A binder for the HTH-type transcriptional repressor AllR of Pseudomonadota faces a mixed chemical problem. At the site considered here, two helical stretches present acidic side chains close beside leucines, so a partner has to cover nonpolar surface while accommodating carboxylates that are costly to strip of water. The binder was a nanobody of 115 residues. All structures and binding effects described here were computed, and none was measured.

Target sequence: MQGDKKSNSPDSKLAKAVKESKAPAISRAAAILRLLGKSDAPLPLQSIARTLDLVPSTCLYVLRALVAEELVAFDADTKRYSLEAGVLSLARNWLRRDQFNDVAQPILDRLSRTYDVTTLGVNMLGLDHMIVVAAAQSNNNFHLSAQIGSRFPALISATGRCIAAFGEYSLDDLQQRFETLRWDEPPTFEQWLEQVEQAKVNGYAIDEGNYISGVTVLSAPVWKTPTKLSHALVAVGLSSAIRRTDVEELKKALVSSAKALTNQLCGKE

Starting nanobody: QVQLQESGGGLVQAGGSLRLSCAVSGISVADANSYWYRQAPGKQRELVAIIFATGRKMYADSAKGRFTISRDNTKNTVYLQMDNLKPEDTAVYYCNARLNKRSYWGQGTQVTVSS

Predicted starting complex, target first:
């Protein structure tokens, strides 16, 4: 008997295995994939195991399974692991269904060119994370490490205040996640809530050096459906460079662009 | 000089109601964000409810559906209506107002809920 539930057919065994996919082995595999995805270079077994606090034999076992699934590549000459092209196969259907990138990219390009800032489109994964799905880099010497596929805590930076202001989340959910955030110049939770309320009034959020010292971030909400906040437009740059830009015009342009994008994505209701 | 004075605490049986008042002087509650906190013996102080200057309200899960924060701008007073009280609501309740990056606290009022 495979546990407490009644499982008496081949279909029941498969269904049980799928329902139990949150087993530790799956969590370890996901952690390995995330680590490899943010790494600048292929990693050796010992580095992966140490970073994830895994026993090396356990780590190797999971890595071998991921290699067999074509999600991880192993280089026998260097003994290092990296993501394999199979991850693109997993992403293909999601990218085909999500039209945000195609509609947003020209807007991001125009904002980046006009105001000489880096612009990002981000997709929200509830209150846990957000992922960069579109980007336009500025021409200046500032190079933000955020790239398409970069993953951040949902409530960090200006976008986090935007999520809190325009999403419908409980105080406890916000506080619980806020307490896990890491900032260069941390606000208190009360200061952060004031900034969230101000973002609701203004239609955009701003982070002036809290997340990354010397960096200013602006964010405005984008709805893909009328009922749930799904995306944001982001403008980011060095605070000194932002001060030399017409900041008030940038704020207006960001808000109007986010509104136009919302209208294109969800239509009028 | 800004002063906050809580009142309305006391002893009440489970299932009962109390209304806390926070009389504010020196600043306008209409311009401030106002908060109710509570602290039970041996526990950390926790945020219970907020009313922003905009009038928007937020509640902790433990308070939602049972407690209502409000204010009266003409009396310059913030209220916390507490209904369906439970023994775990027993705590000292503190009023806090925040304006221009400054935070002002009352001295607290005891709420005791007997089973």
């Amino acid at each position: 008997m495979q546990g407490d539930k009644k499982s008496n057919s081949p279909d029941s065994k498969l269904a049980k295995a799928v329902k139990e996919s949150k087993a530790p082995a799956i969590s370890r595999a996901a952690a390995i994939l995330r680590l490899l995805g943010k790494s600048d270079a292929p990693l050796p077994l010992q580095s992966i195991a140490r970073t994830l606090d895994l026993v090396p034999s356990t780590c190797l076992y999971v890595l071998r399974a991921l290699v067999a699934e074509e999600l991880v590549a192993f280089d026998a000459d260097t003994k290092r692991y990296s993501l394999e092209a199979g991850v693109l196969s997993l992403a293909r259907n999601w990218l085909r269904r999500d039209q945000f990138n195609d509609v947003a990219q020209p807007i991001l390009d125009r904002l980046s060119r006009t105001y000489d800032v880096t612009t990002l489109g981000v997709n929200m994964l509830g209150l846990d994370h957000m992922i960069v799905v579109a980007a336009a880099q500025s021409n200046n010497n500032f190079h933000l490490s955020a790239q398409i596929g970069s993953r951040f805590p949902a409530l960090i930076s200006a976008t986090g205040r935007c999520i809190a202001a325009f999403g419908e989340y409980s105080l406890d959910d916000l506080q619980q996640r806020f307490e896990t955030l890491r900032w260069d110049e941390p606000p208190t939770f009360e200061q952060w809530l004031e900034q969230v309320e101000q973002a609701k009034v203004n239609g955009y959020a701003i982070d002036e050096g809290n997340y990354i010292s010397g960096v200013t971030v602006l964010s405005a909400p984008v709805w893909k459906t009328p009922t749930k906040l799904s995306h944001a437009l982001v403008a980011v740059g060095l605070s000194s460079a932002i001060r030399r830009t017409d900041v008030e015009e940038l704020k207006k342009a960001l808000v109007s662009s986010a509104k136009a994008l919302t209208n294109q994505l969800c239509g009028k209701e | 000089q800004v002063q906050l004075q809580e009142s309305g605490g006391g002893l009440v049986q489970a299932g009962g109601s109390l209304r806390l008042s926070c009389a504010v002087s020196g600043i306008s509650v209409a311009d401030a964000n106002s908060y109710w906190y509570r602290q039970a013996p041996g526990k950390q102080r926790e945020l219970v409810a907020i009313i922003f200057a905009t009038g928007r309200k937020m509640y902790a899960d433990s308070a939602k559906g049972r407690f209502t924060i409000s204010r009266d701008n003409t009396k310059n007073t913030v209220y916390l209506q507490m209904d369906n009280l439970k023994p775990e609501d027993t705590a000292v309740y503190y009023c806090n107002a925040r304006l221009n990056k400054r935070s002002y606290w009352g001295q607290g009022t005891q709420v005791t809920v007997s089973s």

Residues are numbered sequentially along each chain, without an antibody numbering scheme. In the starting model, the nanobody's framework and CDR2 met the target's Leu171 and Asp172, while residues from the framework and all three CDRs lay along the target helix running from Glu190 to Lys200. Each step made one change to the incumbent, the best design up to that point.

## Step 1: T54A

Thr54, in the nanobody's CDR2, lay against the target's Glu197 and formed a hydrogen bond with it. Changing it to alanine was predicted to diminish binding, and the starting design remained the incumbent. Ala54 only grazed Glu197. With no hydroxyl and less bulk, it probably left that carboxylate less well partnered.

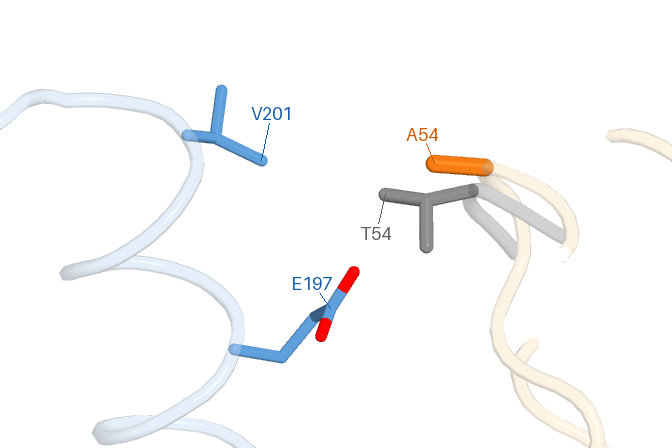
T54A beside Glu197 and Val201, with the old side chain in gray, the new one in orange and target residues in blue. In every panel, a dashed line is a polar contact in that particular model; a bond that most other predictions lack is treated as absent in the text.

## Step 2: F52N

The CDR2 residue Phe52 rested its ring on the target's Leu193 and Glu197. With asparagine in its place, predicted binding diminished sharply, and the change was discarded. The variant could not be placed reliably on the target, so its contacts are unknown. A small amide is likely a poor substitute for a broad nonpolar face covering a leucine.

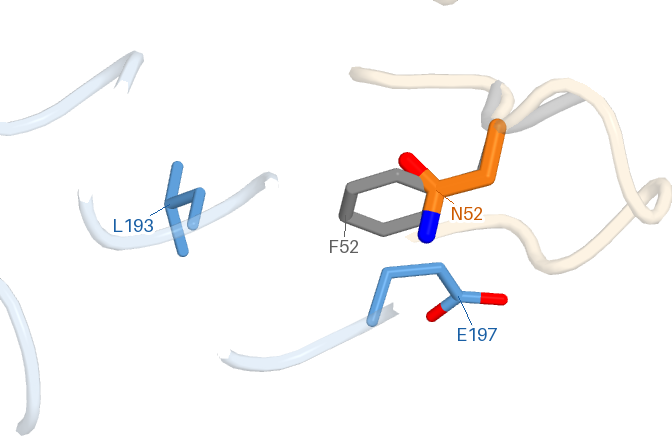
F52N laid onto the incumbent's pose, with the target's Leu193 and Glu197.

## Step 3: R56Y

Arg56, also in CDR2, formed a salt bridge with the target's Glu197 and lay against both that residue and Lys200. Tyrosine here was predicted to diminish binding greatly, so arginine stayed. No dependable model of the complex emerged. Losing the positive charge beside Glu197 is a plausible cause, although a rigid ring may also fit badly where a flexible chain had been.

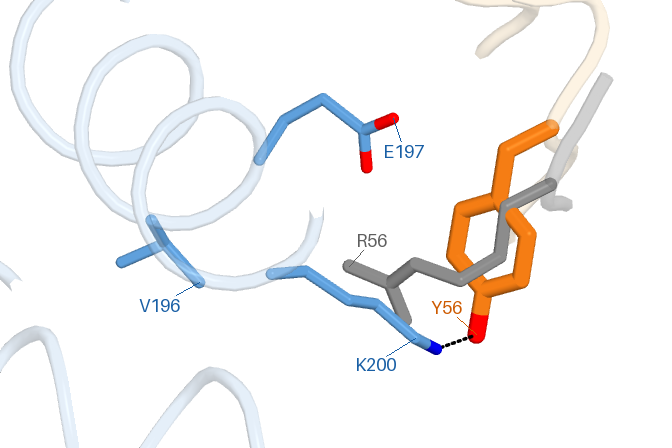
R56Y with the target's Val196, Glu197 and Lys200.

## Step 4: I50F

The nanobody's Ile50, in CDR2, made a nonpolar contact with the target's Leu171. Enlarging it to phenylalanine brought a steep fall in predicted binding and left the incumbent in place. The binding geometry became uncertain. Since both side chains are hydrophobic, the likely difficulty was shape, with the ring demanding more room than the interface offered.

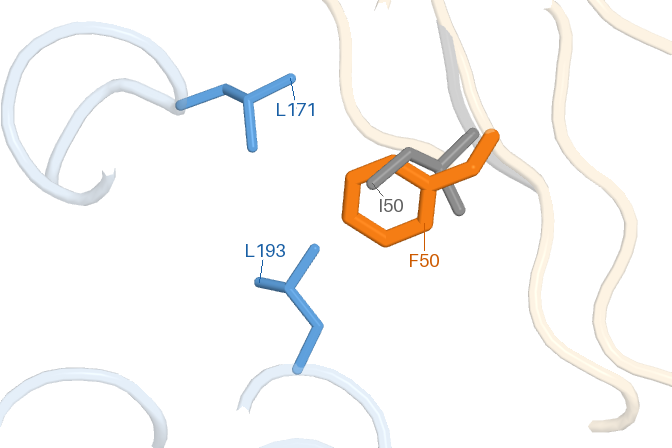
I50F with the target's Leu171 and Leu193.

## Step 5: F52Q

This step put glutamine in place of Phe52, the nanobody's contact with Leu193 and Glu197 of the target. The change was predicted to diminish binding severely and was dropped. Again there was no trustworthy arrangement to inspect. Glutamine reaches farther than asparagine, but the extra length apparently could not make up for the missing ring.

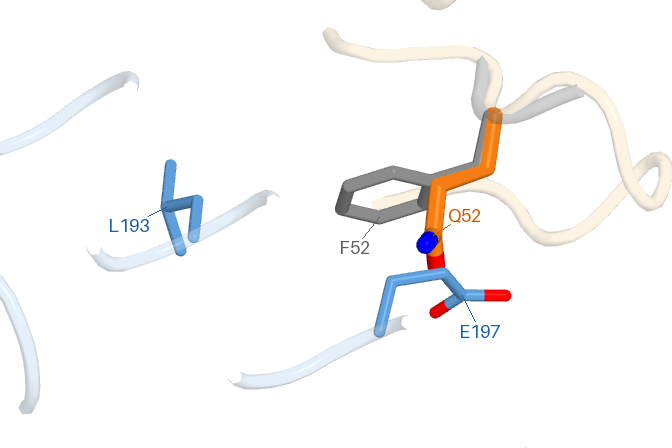
F52Q superimposed on the incumbent's pose, with the target's Leu193 and Glu197.

## Step 6: R98N

In CDR3, Arg98 leaned against the target's Glu194 and formed a salt bridge with it. Substituting asparagine left predicted binding essentially unchanged, and the incumbent kept its arginine. Asn98 merely brushed Glu190. The bridge thus seemed to contribute little, perhaps because an ion pair near solvent gains hardly more than it pays in lost hydration.

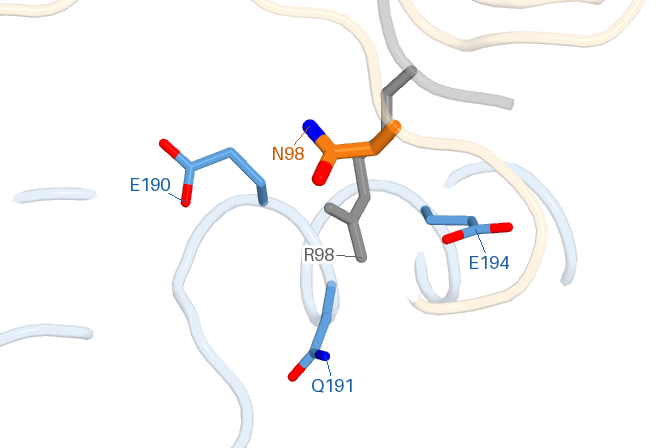
R98N with the target's Glu190, Gln191 and Glu194.

## Step 7: K101N

Lys101, farther along CDR3, had no persistent contact with the target. Its replacement by asparagine was predicted to boost binding, and this variant became the incumbent. Asn101 formed a hydrogen bond with the target's Gln191. Two amides can pair readily because each is both donor and acceptor, and that pairing may account for the gain, though an effect on the loop's shape is also possible.

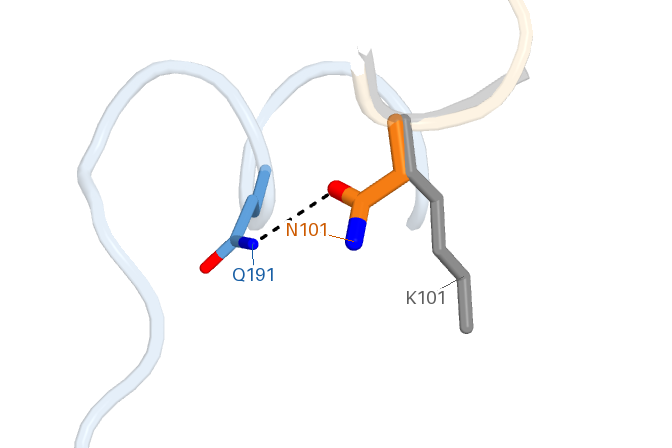
K101N with the target's Gln191.

## Step 8: Y35N

Tyr35 of CDR1 lay against the target's Glu190. Exchanging it for asparagine diminished predicted binding, so tyrosine was retained. Asn35 made no lasting contact with the target, and the nanobody's Phe52 also lost its contact with Leu193. This suggests that a short polar side chain was too small to fill the space and support the neighboring packing.

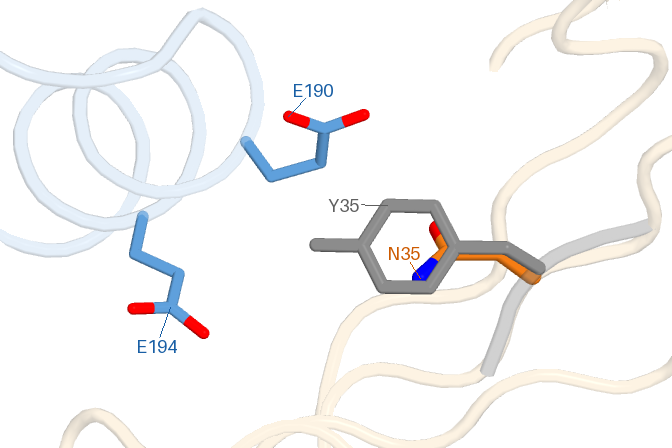
Y35N with the target's Glu190 and Glu194.

## Step 9: F52I

Here the nanobody's Phe52, which covered the target's Leu193 and Glu197, became isoleucine. A large loss of binding was predicted, and the incumbent stood. As with both amides, the variant had no well-defined position on the target. Hydrophobicity alone therefore seemed insufficient, and all three results fit a need for the size and flat shape of an aromatic ring.

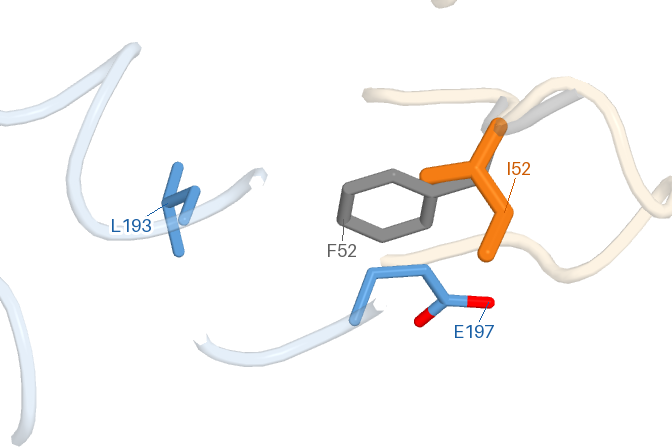
F52I placed on the incumbent's pose, with the target's Leu193 and Glu197.

## Step 10: N101G

The incumbent's Asn101, hydrogen bonded to the target's Gln191, was changed to glycine. This was predicted to diminish binding, and asparagine was kept. Gly101 had no consistent target contact, like the original lysine. The loss may reflect the missing amide, the greater backbone freedom that glycine gives a loop, or both.

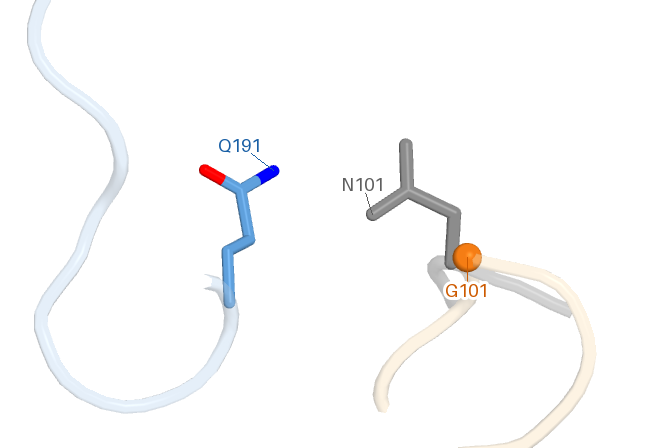
N101G with the target's Gln191.

## Step 11: N33S

Asn33, in CDR1, made only glancing contact with the target's Glu194. Serine at this position was predicted to boost binding, and the new incumbent carried both N33S and K101N.

Ser33 formed a hydrogen bond with Glu194, the nanobody's Tyr35 gained one to the same residue, and its Tyr37 gained packing against Glu190. Meanwhile Arg98 lost its salt bridge to Glu194, and Asn101 its hydrogen bond to Gln191. The smaller side chain probably let Glu194 settle among hydroxyl donors. That the design improved despite these losses suggests that neither lost interaction was essential.

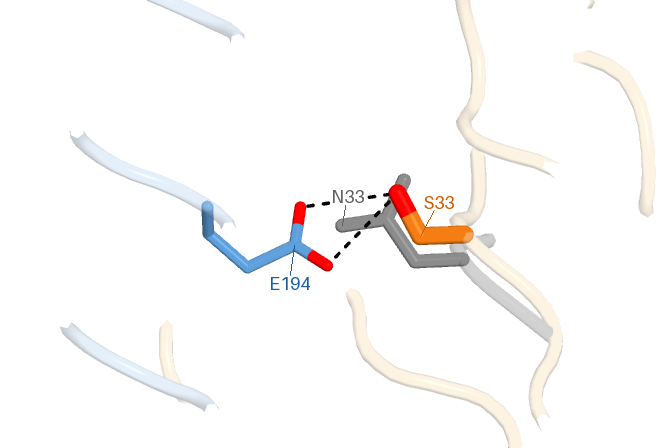
N33S with the target's Glu194.

## Step 12: S33K

The nanobody's Ser33, now hydrogen bonded to the target's Glu194, was replaced with lysine. Predicted binding diminished drastically, and serine remained. The complex could not be modelled with confidence. Although lysine complements a glutamate in charge, its long chain probably did not fit, a reading consistent with serine outperforming the larger asparagine.

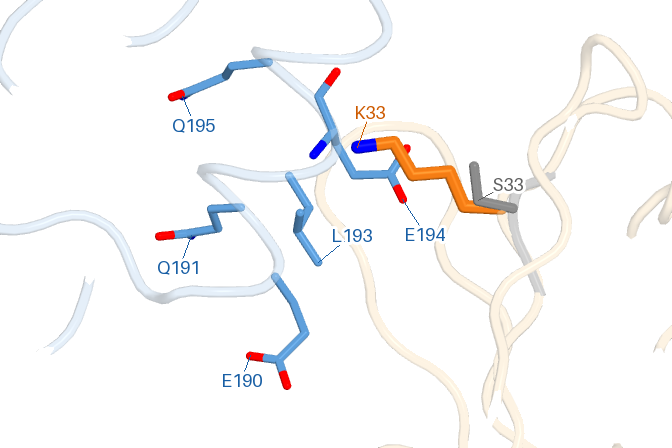
S33K laid onto the incumbent's pose, with the target's Glu190, Gln191, Leu193, Glu194 and Gln195.

## Step 13: Y35L

In the incumbent, Tyr35 touched the target's Glu190 and Glu194 and was hydrogen bonded to the latter. Leucine was predicted to leave binding about the same and was not adopted.

Leu35 scarcely reached Glu190, and contacts shifted around it. The nanobody's Ser33 and Arg98 gained packing against Glu194, and its Met58 against Leu174, while Tyr37 lost packing with Glu190 and Ile50 with Leu171. These shifts may have offset one another. Taken with the earlier asparagine variant, the result hints that nonpolar bulk mattered more here than the tyrosine hydroxyl.

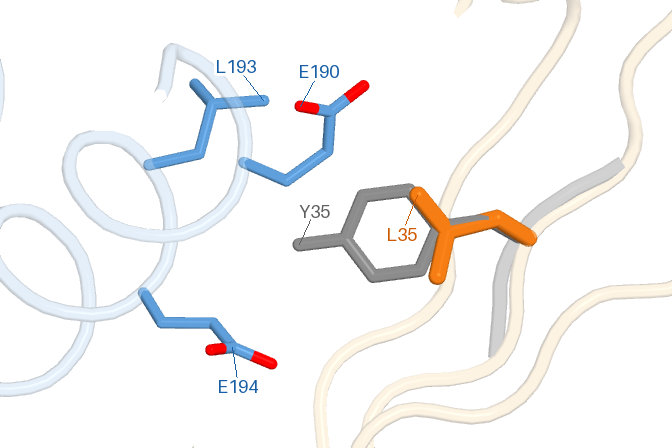
Y35L with the target's Glu190, Leu193 and Glu194.

## Step 14: I50T

Ile50 of the nanobody, still resting against the target's Leu171, was changed to threonine. The substitution was predicted to diminish binding and was set aside. Thr50 kept no regular contact with the target, and new packing of Ser33 against Glu194 and of Arg98 against Gln191 and Glu194 did not compensate. Threonine was probably too short and polar for a space in which phenylalanine seemed too large.

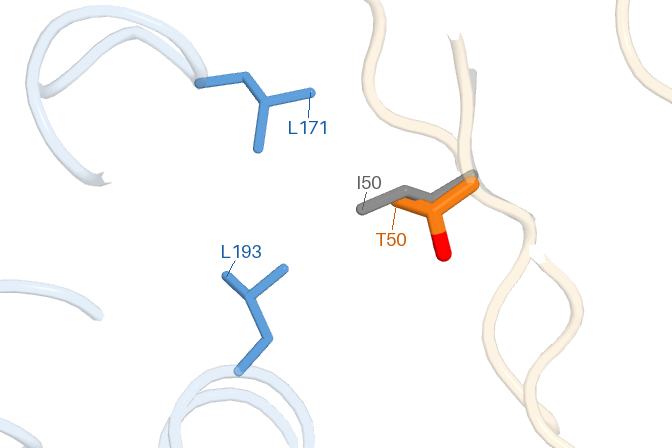
I50T with the target's Leu171 and Leu193.

## What the predictions favor

The best design overall was the incumbent from step 11, carrying N33S and K101N. It had a confidently modelled interface and was predicted to bind far better than the starting nanobody.

Final nanobody: QVQLQESGGGLVQAGGSLRLSCAVSGISVADASSYWYRQAPGKQRELVAIIFATGRKMYADSAKGRFTISRDNTKNTVYLQMDNLKPEDTAVYYCNARLNNRSYWGQGTQVTVSS

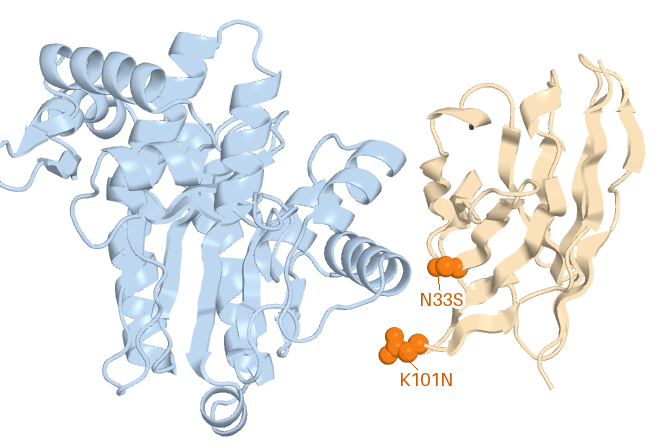
The final complex, with the target in pale blue, the nanobody in pale orange and the side chains that differ from the start as orange spheres.

The predictions favored closely fitted nonpolar side chains over the target's leucines. Leu193 was best served by the aromatic ring at binder position 52, where amides and isoleucine fared very poorly. Leu171 preferred a medium aliphatic residue at position 50, flanked by the binder's Leu47 and Met58. The framework residues Tyr37 and Asp61 contacted the target's Glu190 and Asp172 respectively, but neither was varied, so the cost of the like charges at Asp61 remained unknown.

Among the target's glutamates, Glu197 favored a hydroxyl at binder position 54 and arginine at 56. Glu194 favored a small donor, serine, at 33, with tyrosine or leucine nearby at 35, while the charge at 98 appeared dispensable. Asparagine was the preferred residue at 101, although the final contacts did not explain why, since its bond to Gln191 had gone.

On these predictions, a design should avoid removing the ring at 52 or the arginine at 56, putting a much larger or a polar residue at 50, and using a short amide at 35. It should also avoid lysine at 33, where fit appeared to matter more than opposite charge.